# Side-chain replacements in a nanobody against glucose 1-dehydrogenase

Target, a bacterial glucose 1-dehydrogenase: MAEREIWSVEKIRNLFDLTGKTAIVTGGSGAFGHDAAKGLAAYGANVVVTSRRAEKIEAAAADIAGATGAKVKAVSCDVIDPDSVEAMVQETVTEFGGVDILVTAAGEADRHPAEEFPIDAWQKVMDSLVKGTYLCCQSAGRQMIKQGGGKIITVGSVRGELGHPGGYSAYGTAKGAVHLLTKQLSTEWAKYHINVNSIAPCIFWTPLTQQVIEDPELKKIFLSRIPWGRVADPQDFIGAVVFLASAASDFVTGEIMAVDGGSTAG

Starting binder, a nanobody (VHH): QVQLVESGGGLVQAGGSLRLSCAASGFGKYVDAMAWYRQAPGKEREWVAAIFPDYGLIKYADSVKGRFTISRDNAKNTVYLQMNSLKPEDTAVYYCYVENFGYYWGQGTQVTVSA

The predicted pose of the binder on its target:
Amino acid sequence: MAEREIWSVEKIRNLFDLTGKTAIVTGGSGAFGHDAAKGLAAYGANVVVTSRRAEKIEAAAADIAGATGAKVKAVSCDVIDPDSVEAMVQETVTEFGGVDILVTAAGEADRHPAEEFPIDAWQKVMDSLVKGTYLCCQSAGRQMIKQGGGKIITVGSVRGELGHPGGYSAYGTAKGAVHLLTKQLSTEWAKYHINVNSIAPCIFWTPLTQQVIEDPELKKIFLSRIPWGRVADPQDFIGAVVFLASAASDFVTGEIMAVDGGSTAG
Amino acid sequence: QVQLVESGGGLVQAGGSLRLSCAASGFGKYVDAMAWYRQAPGKEREWVAAIFPDYGLIKYADSVKGRFTISRDNAKNTVYLQMNSLKPEDTAVYYCYVENFGYYWGQGTQVTVSA
Repeated sequence: MAEREIWSVEKIRNLFDLTGKTAIVTGGSGAFGHDAAKGLAAYGANVVVTSRRAEKIEAAAADIAGATGAKVKAVSCDVIDPDSVEAMVQETVTEFGGVDILVTAAGEADRHPAEEFPIDAWQKVMDSLVKGTYLCCQSAGRQMIKQGGGKIITVGSVRGELGHPGGYSAYGTAKGAVHLLTKQLSTEWAKYHINVNSIAPCIFWTPLTQQVIEDPELKKIFLSRIPWGRVADPQDFIGAVVFLASAASDFVTGEIMAVDGGSTAG
Repeated sequence: QVQLVESGGGLVQAGGSLRLSCAASGFGKYVDAMAWYRQAPGKEREWVAAIFPDYGLIKYADSVKGRFTISRDNAKNTVYLQMNSLKPEDTAVYYCYVENFGYYWGQGTQVTVSA
């Protein structure tokens, strides 16, 4: 190339604008998925939210549409069923004309001592988190290849990077697999201009945390591993989701972005 | 997934006792926290007592200290709230609460303390 484009101030200010983009958010009724979908909608995206439970996902869609004024469609989807996932992607294309963004926040989790982990329970975690993420990436990715690009955001965890003695052998293994899948798909799909990145959160704020955080023993337990001095709020992830979904991240791919208040930095 | 079923609520005279039970299922041996909350008419839901099993800690709200006892039967995966010296201001719907990859509420059980 003899010359490069010099971006205008207007282009720079609009890097995060999602107007006219279409996003799928799996697990859209869960804490992360709901707020991710709301953030994408607030920046102008049309959003499809999914879960297996129709009444929950319809309620989530209505809430997000009411808060943002965006077009939000609820779709029932079982992420471990390939035909269900393909149907959900096709419904998105029919409704909004394509798929520009995928956020894979659906999944199940469980904790057991490693030596006593019931294999059926272990398999359910692996199926929902690893197979479910893969199937959604595969179906949305095929559509994005046809469209000439797209943005995929997987949901990892600090448990996918670091072990913990609290019975995370299924969950941590699954999230580690999601991290490597993110890197793998990023390398394979770079030629298609599909960015594949992951957000790795730490533990979230809960109602109980709000009530007891001033207790000295509990404060030490909850906050000793978080240098920023508080647990995450699901809203803390919105900026990362919008960044990774937008033109602002066009050269970012294969990244596992920790959003954890410094928990995994030291 | 996680299911919480409360029982043991009812009508009791001031100074009396009740024992609430919460049968919990859908998670393994480890759980971040188990707790009881309550909601009186026209008021916000408030925390009452909590167990943090991984740390061996039990905590109570000031309003119930010395009168209420939270406990857990690990074999049955059941959490209890023993409520003694009940007062009319303890009248509320009591909710079981569990933290395990998120947080979950039971359906609630009514406790009514008559003067």

The target's site includes loop stretches at A109–E116, H164–Y168 and W205–P207. Beside them, helical L208, V212, L218, I221 and F222 form a hydrophobic surface bordered by acidic D215 and E217. The binder's CDR1 lies mainly near target R111, CDR2 along the helical surface, and CDR3 against target A109–R111 and T206–L208. Numbering is sequential along each chain, without an antibody scheme.

All structures and outcomes here come from computation, with no assay behind them. Each mutant is built from the incumbent, the best design so far, and compared with it.

## 1. V31E

Modeling suggests that V31E costs the binder much of its affinity. Binder V31, in CDR1, only grazes target R111. Glutamate might seem a natural partner for that arginine, but the mutant cannot be placed reliably on the target, leaving the cause unclear. The starting design remains the incumbent.

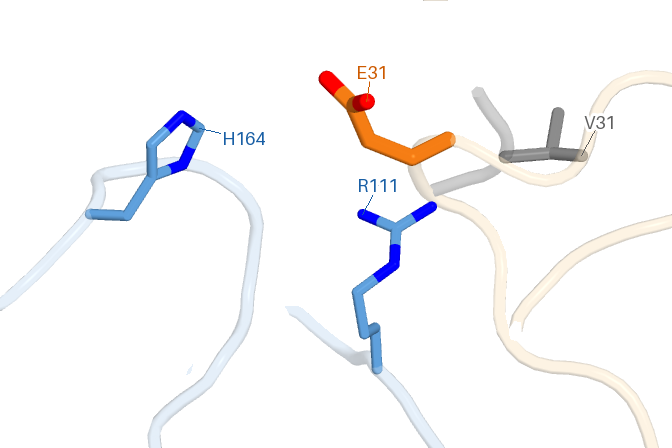
V31E near target R111 and H164, with the old side chain gray, the new one orange and target residues blue. Each close-up shows one of several predicted models, with close polar atoms joined by dashes; the description keeps to bonds found in a majority of the models.

## 2. Y30W, F52W and D54F

The predicted effect of Y30W, F52W and D54F on binding is an improvement. In CDR1, W30 keeps the tyrosine's contact with target R111–P113, gives up G166 and G167, and adds backbone hydrogen bonding to R111. In CDR2, W52 retains target L208, L218 and F222 and reaches V212. F54 trades the aspartate's salt bridge to target R111 for contact with P165 and G166.

Added nonpolar surface may outweigh the lost charge pair, though no single replacement can be credited. All three are carried forward.

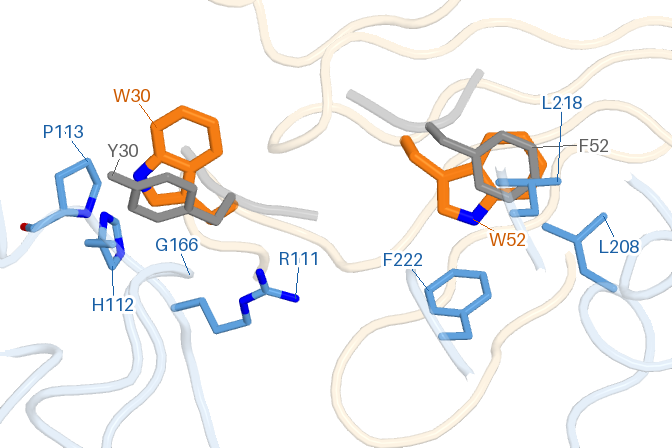
Y30W and F52W with target R111, H112, P113, G166, L208, L218 and F222.

## 3. K59R

With K59R in CDR2, the binder's predicted affinity rises. Arginine, like lysine, forms salt bridges with target D215 and E217. Its broad guanidinium group may span them more comfortably, but the unchanged partners do not explain the gain. Nearby, binder Y55 picks up target F222, and L57 shifts from I221 to L218. This mutant becomes the incumbent.

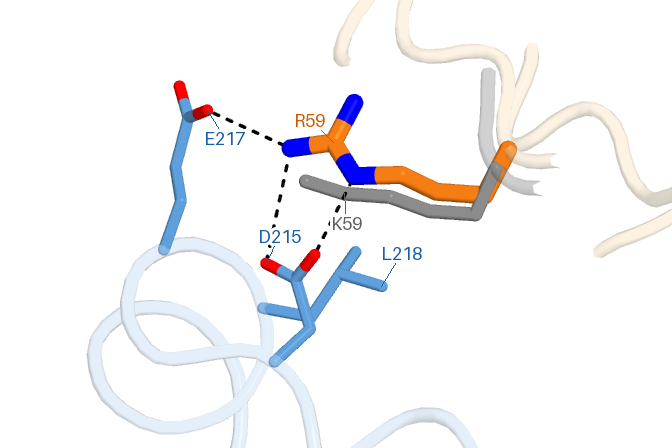
K59R with target D215, E217 and L218.

## 4. A35D, F101L and Y103R

The modeled interface after A35D, F101L and Y103R is much less stable. In the incumbent, A35 of CDR1 lies at the edge of target L208. In CDR3, F101 nestles among target A109–R111, Y168 and Y171, while Y103 covers T206 and P207.

The mutant has no dependable modeled position. A charge beside leucine and the loss of both rings are plausible liabilities, but they cannot be separated. None is kept.

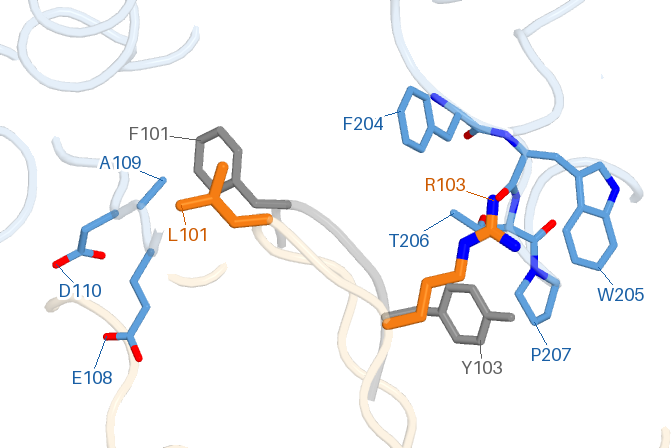
F101L and Y103R, laid onto the earlier design's pose, with target E108, A109, D110, F204, W205, T206 and P207.

## 5. A35G and L57M

Predicted affinity with A35G and L57M is compromised. Glycine gives up the alanine's light contact with target L208, while M57 in CDR2 meets target E217 and L218 just as leucine does. The missing methyl group or the greater flexibility of either new residue could be responsible. The incumbent stands.

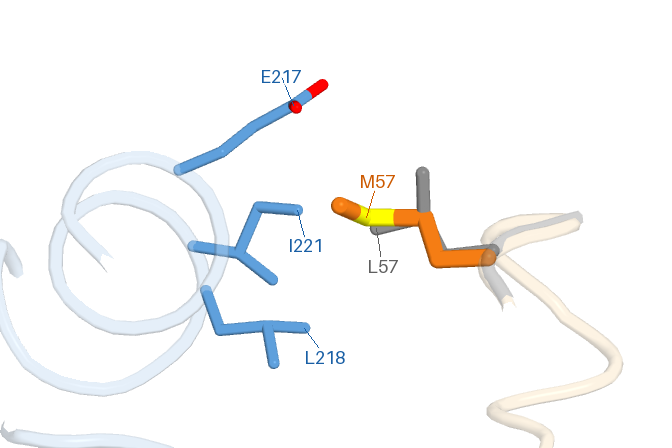
L57M with target E217, L218 and I221.

## 6. F54I

Modeling suggests that the binder retains its affinity with F54I. The phenylalanine rests against target P165 and G166, whereas isoleucine only skims R111 and G166. Binder Y55 also loses a hydrogen bond to target H164. Neither interaction appears essential, and the incumbent keeps F54.

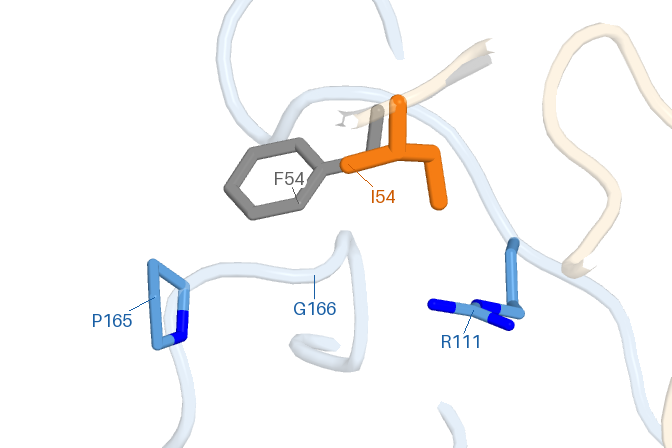
F54I with target R111, P165 and G166.

## 7. W30H, W52L and F101L

The predicted effect of W30H, W52L and F101L is a large reduction in binding. Each smaller side chain covers less of the target: H30 loses R111, L52 loses L208, and L101 keeps A109 and Y171 but loses D110, R111 and Y168. Binder Y37 and A50 also part from target L208.

Thinner packing across all three CDRs is a likely cause. F101L also appears in mutant 4, which makes it a suspect without isolating it. The incumbent is unchanged.

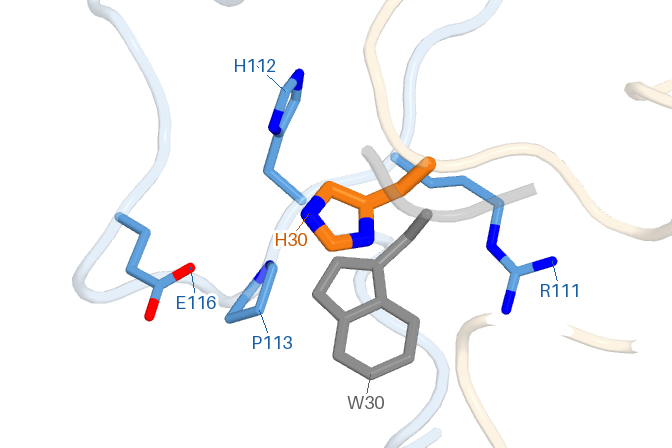
W30H with target R111, H112, P113 and E116.

## 8. G28L, V31I and L57W

With G28L, V31I and L57W, predicted affinity falls. In CDR1, the backbone hydrogen bond from G28 to target D110 disappears, and neither L28 nor I31 holds a lasting contact. Binder W30 loses target P113 and its backbone pairing with R111.

W57 leaves target E217, keeps L218 and reaches I221 and F222. That surface should suit tryptophan, but any benefit may be outweighed by the disturbance in CDR1. All three replacements are dropped.

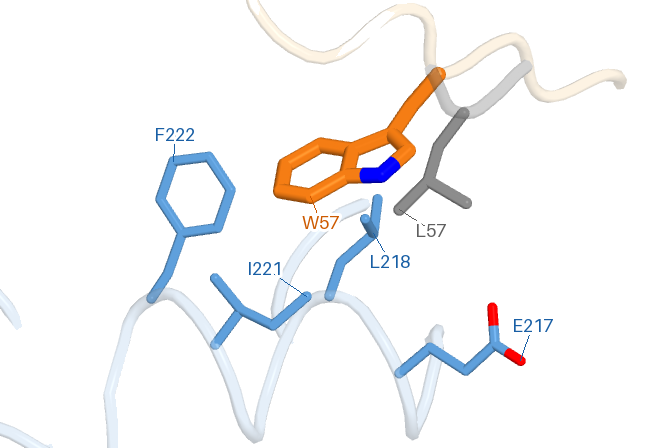
L57W with target E217, L218, I221 and F222.

## 9. A50D

The modeled interface after A50D is far less stable. This CDR2 position touches target L208 both before and after, but now offers a carboxylate that leucine can neither neutralize nor hydrogen-bond. The cost of shielding that charge from water probably drives the loss. Binder G28 and W30 also lose backbone hydrogen bonds to the target. The incumbent keeps A50.

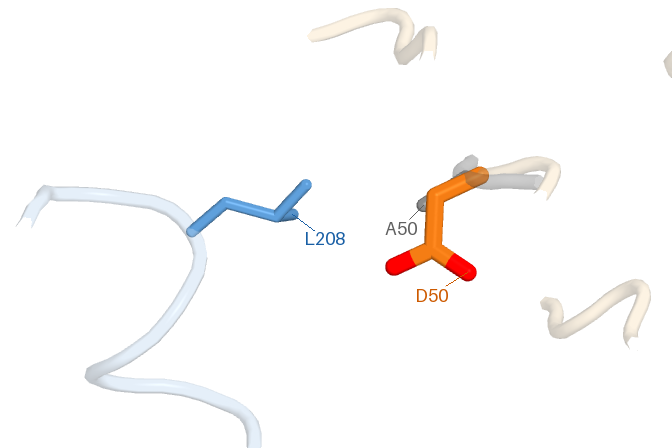
A50D with target L208.

## 10. G28E

Predicted affinity with G28E is essentially unaltered. Glutamate sits at the fringe of target D110 and H112, without the glycine's hydrogen bond to D110, and binder W30 loses its backbone pairing with target R111. These bonds seem dispensable, although new contacts from binder F54 to target R111, P113 and G167 may compensate. G28E is not adopted.

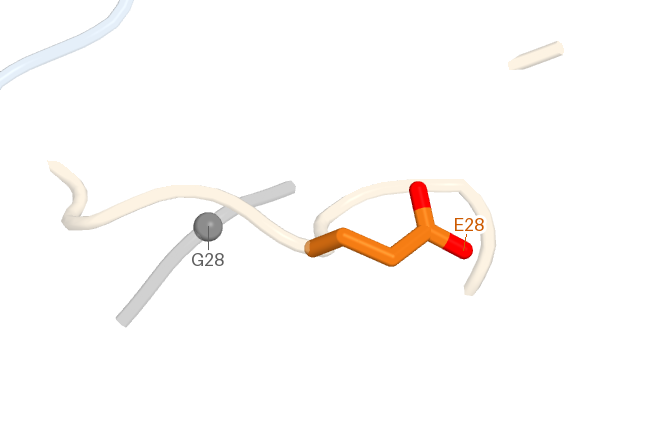
G28E, with the old binder laid onto the new pose and no target residue close enough to draw.

## 11. R59A, N100D and Y103P

Modeling suggests that R59A, N100D and Y103P sharply weaken binding. Alanine removes the salt bridges to target D215 and E217, and neighboring binder L57 slips off target E217 and L218. In CDR3, N100 is marginally in contact with target A109 and R111, and aspartate stays only loosely near R111. P103 keeps target P207 but loses T206.

The missing salt bridges are a plausible cause, though proline could also strain the CDR3 backbone. The incumbent stands.

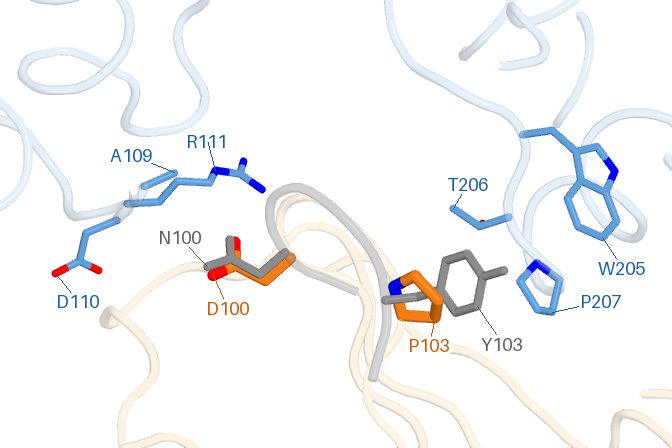
Y103P and N100D with target A109, D110, R111, W205, T206 and P207.

## 12. W30Y, W52F and Y103E

The predicted effect of W30Y, W52F and Y103E is neutral. The first two restore the starting residues. Y30 keeps the backbone pairing with target R111 and exchanges H112 for G166 and G167. F52 holds target L218 and F222 while swapping L208 for V212. E103 retains only target P207, and binder N100 gains a hydrogen bond to the backbone of target A109.

Positions 30 and 52 thus appear not to need tryptophan specifically. The incumbent is retained.

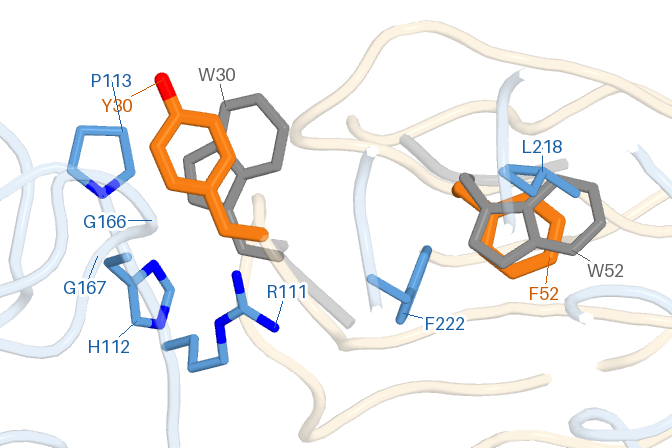
W30Y and W52F with target R111, H112, P113, G166, G167, L218 and F222.

## 13. G28S, K29Q and Y103E

With G28S, K29Q and Y103E, predicted affinity holds steady. S28 forgoes the hydrogen bond to target D110 and lightly brushes D110–H112. K29 has only faint contact with target R111 and H112, and glutamine has none that persists. E103 again keeps target P207 without T206. These positions seem to tolerate polar replacements, but none is carried forward.

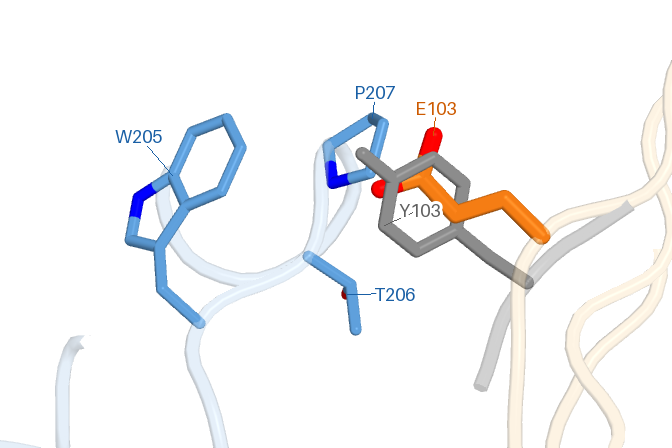
Y103E with target W205, T206 and P207.

## 14. W30F

The modeled interface after W30F is about as stable as before. Phenylalanine preserves contact with target R111–P113 and the backbone pairing with R111, and adds G166 and G167. Together with mutant 12, this suggests that a sizable aromatic ring serves here without needing the indole nitrogen. The incumbent keeps W30.

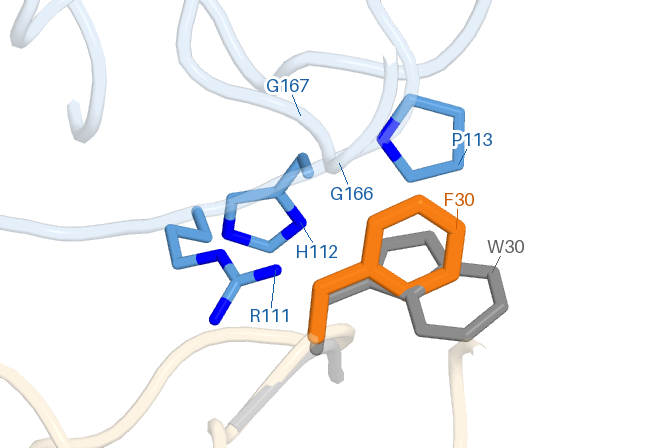
W30F with target R111, H112, P113, G166 and G167.

## 15. Y55I

Predicted affinity with Y55I is effectively unchanged. Isoleucine cannot make the tyrosine's hydrogen bond to target H164, but it still lies against I221 and F222. Hydrophobic contact therefore seems the more useful job of this CDR2 position. Y55 stays in the incumbent.

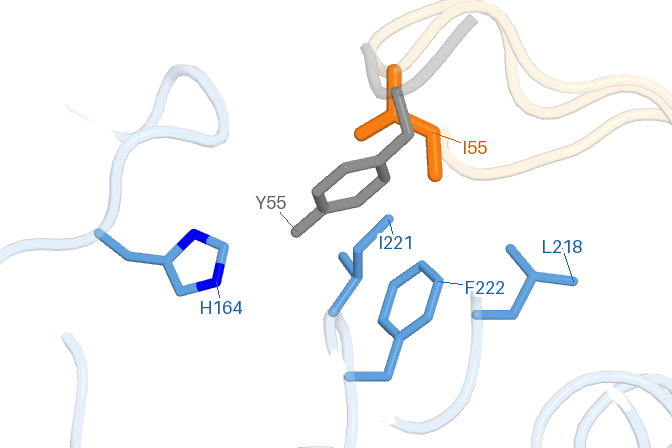
Y55I with target H164, L218, I221 and F222.

## 16. F54W and Y103W

Modeling suggests that the binder gains affinity with F54W and Y103W. W54 keeps target P165 and G166 and extends to G167 and R111–P113, spanning both loops. W103 adds target W205 to the tyrosine's T206 and P207.

Broader ring contact plausibly explains the gain, which comes despite lost backbone hydrogen bonds at binder G28 and W30. Neither tryptophan is tested alone, and both are carried forward.

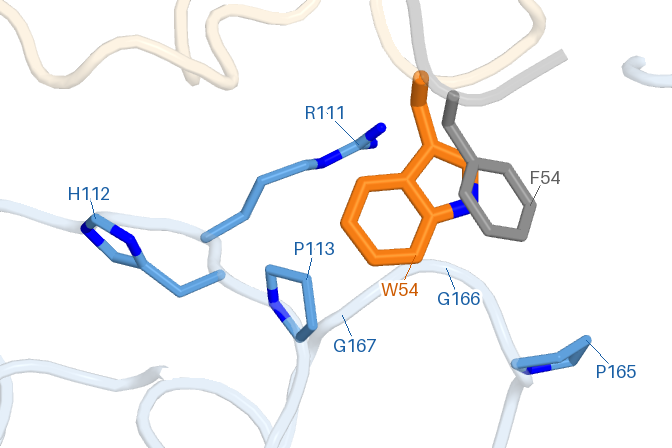
F54W with target R111, H112, P113, P165, G166 and G167.

## The resulting design

Mutant 16 is the best overall, differing from the start by Y30W, F52W, D54W, K59R and Y103W. Its interface is modeled with confidence, and its predicted binding is far better than the starting design's.

Final sequence: QVQLVESGGGLVQAGGSLRLSCAASGFGKWVDAMAWYRQAPGKEREWVAAIWPWYGLIRYADSVKGRFTISRDNAKNTVYLQMNSLKPEDTAVYYCYVENFGWYWGQGTQVTVSA

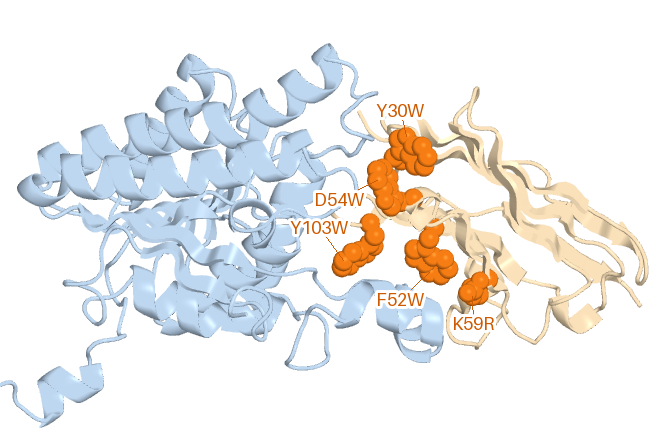
The whole final complex, with the target pale blue, the binder pale orange and side chains that differ from the start as orange spheres.

## What this target wants

The predictions favor broad aromatic coverage of the target's loops. Binder position 30 accepts tryptophan, tyrosine or phenylalanine against target R111–P113. Tryptophans at 54 and 103 are favored as a pair, although both positions tolerate some smaller residues. F101, beside target Y168 and Y171, is worth preserving, with the caveat that it is never replaced alone.

On the target's helical surface, the models favor nonpolar side chains: tryptophan or phenylalanine at binder 52, tyrosine or isoleucine at 55, leucine at 57, and alanines at 35 and 50 near target L208. Arginine at 59 is preferred to lysine for target D215 and E217. Binder D32 pairs with target R111, and Y37, W47, Y97, E99 and W105 line target T206–Q211, but their importance is untested.

The clearest predicted liabilities are aspartate at binder 50 and glutamate at 31. Shrinking the rings at 30, 52 and 101 together also fares badly, as does the combination that removes the charge at 59. Positions 28 and 29 tolerate the polar residues tried, and the CDR1 backbone hydrogen bonds appear less important than well-placed packing and the salt bridges at the target's acidic edge.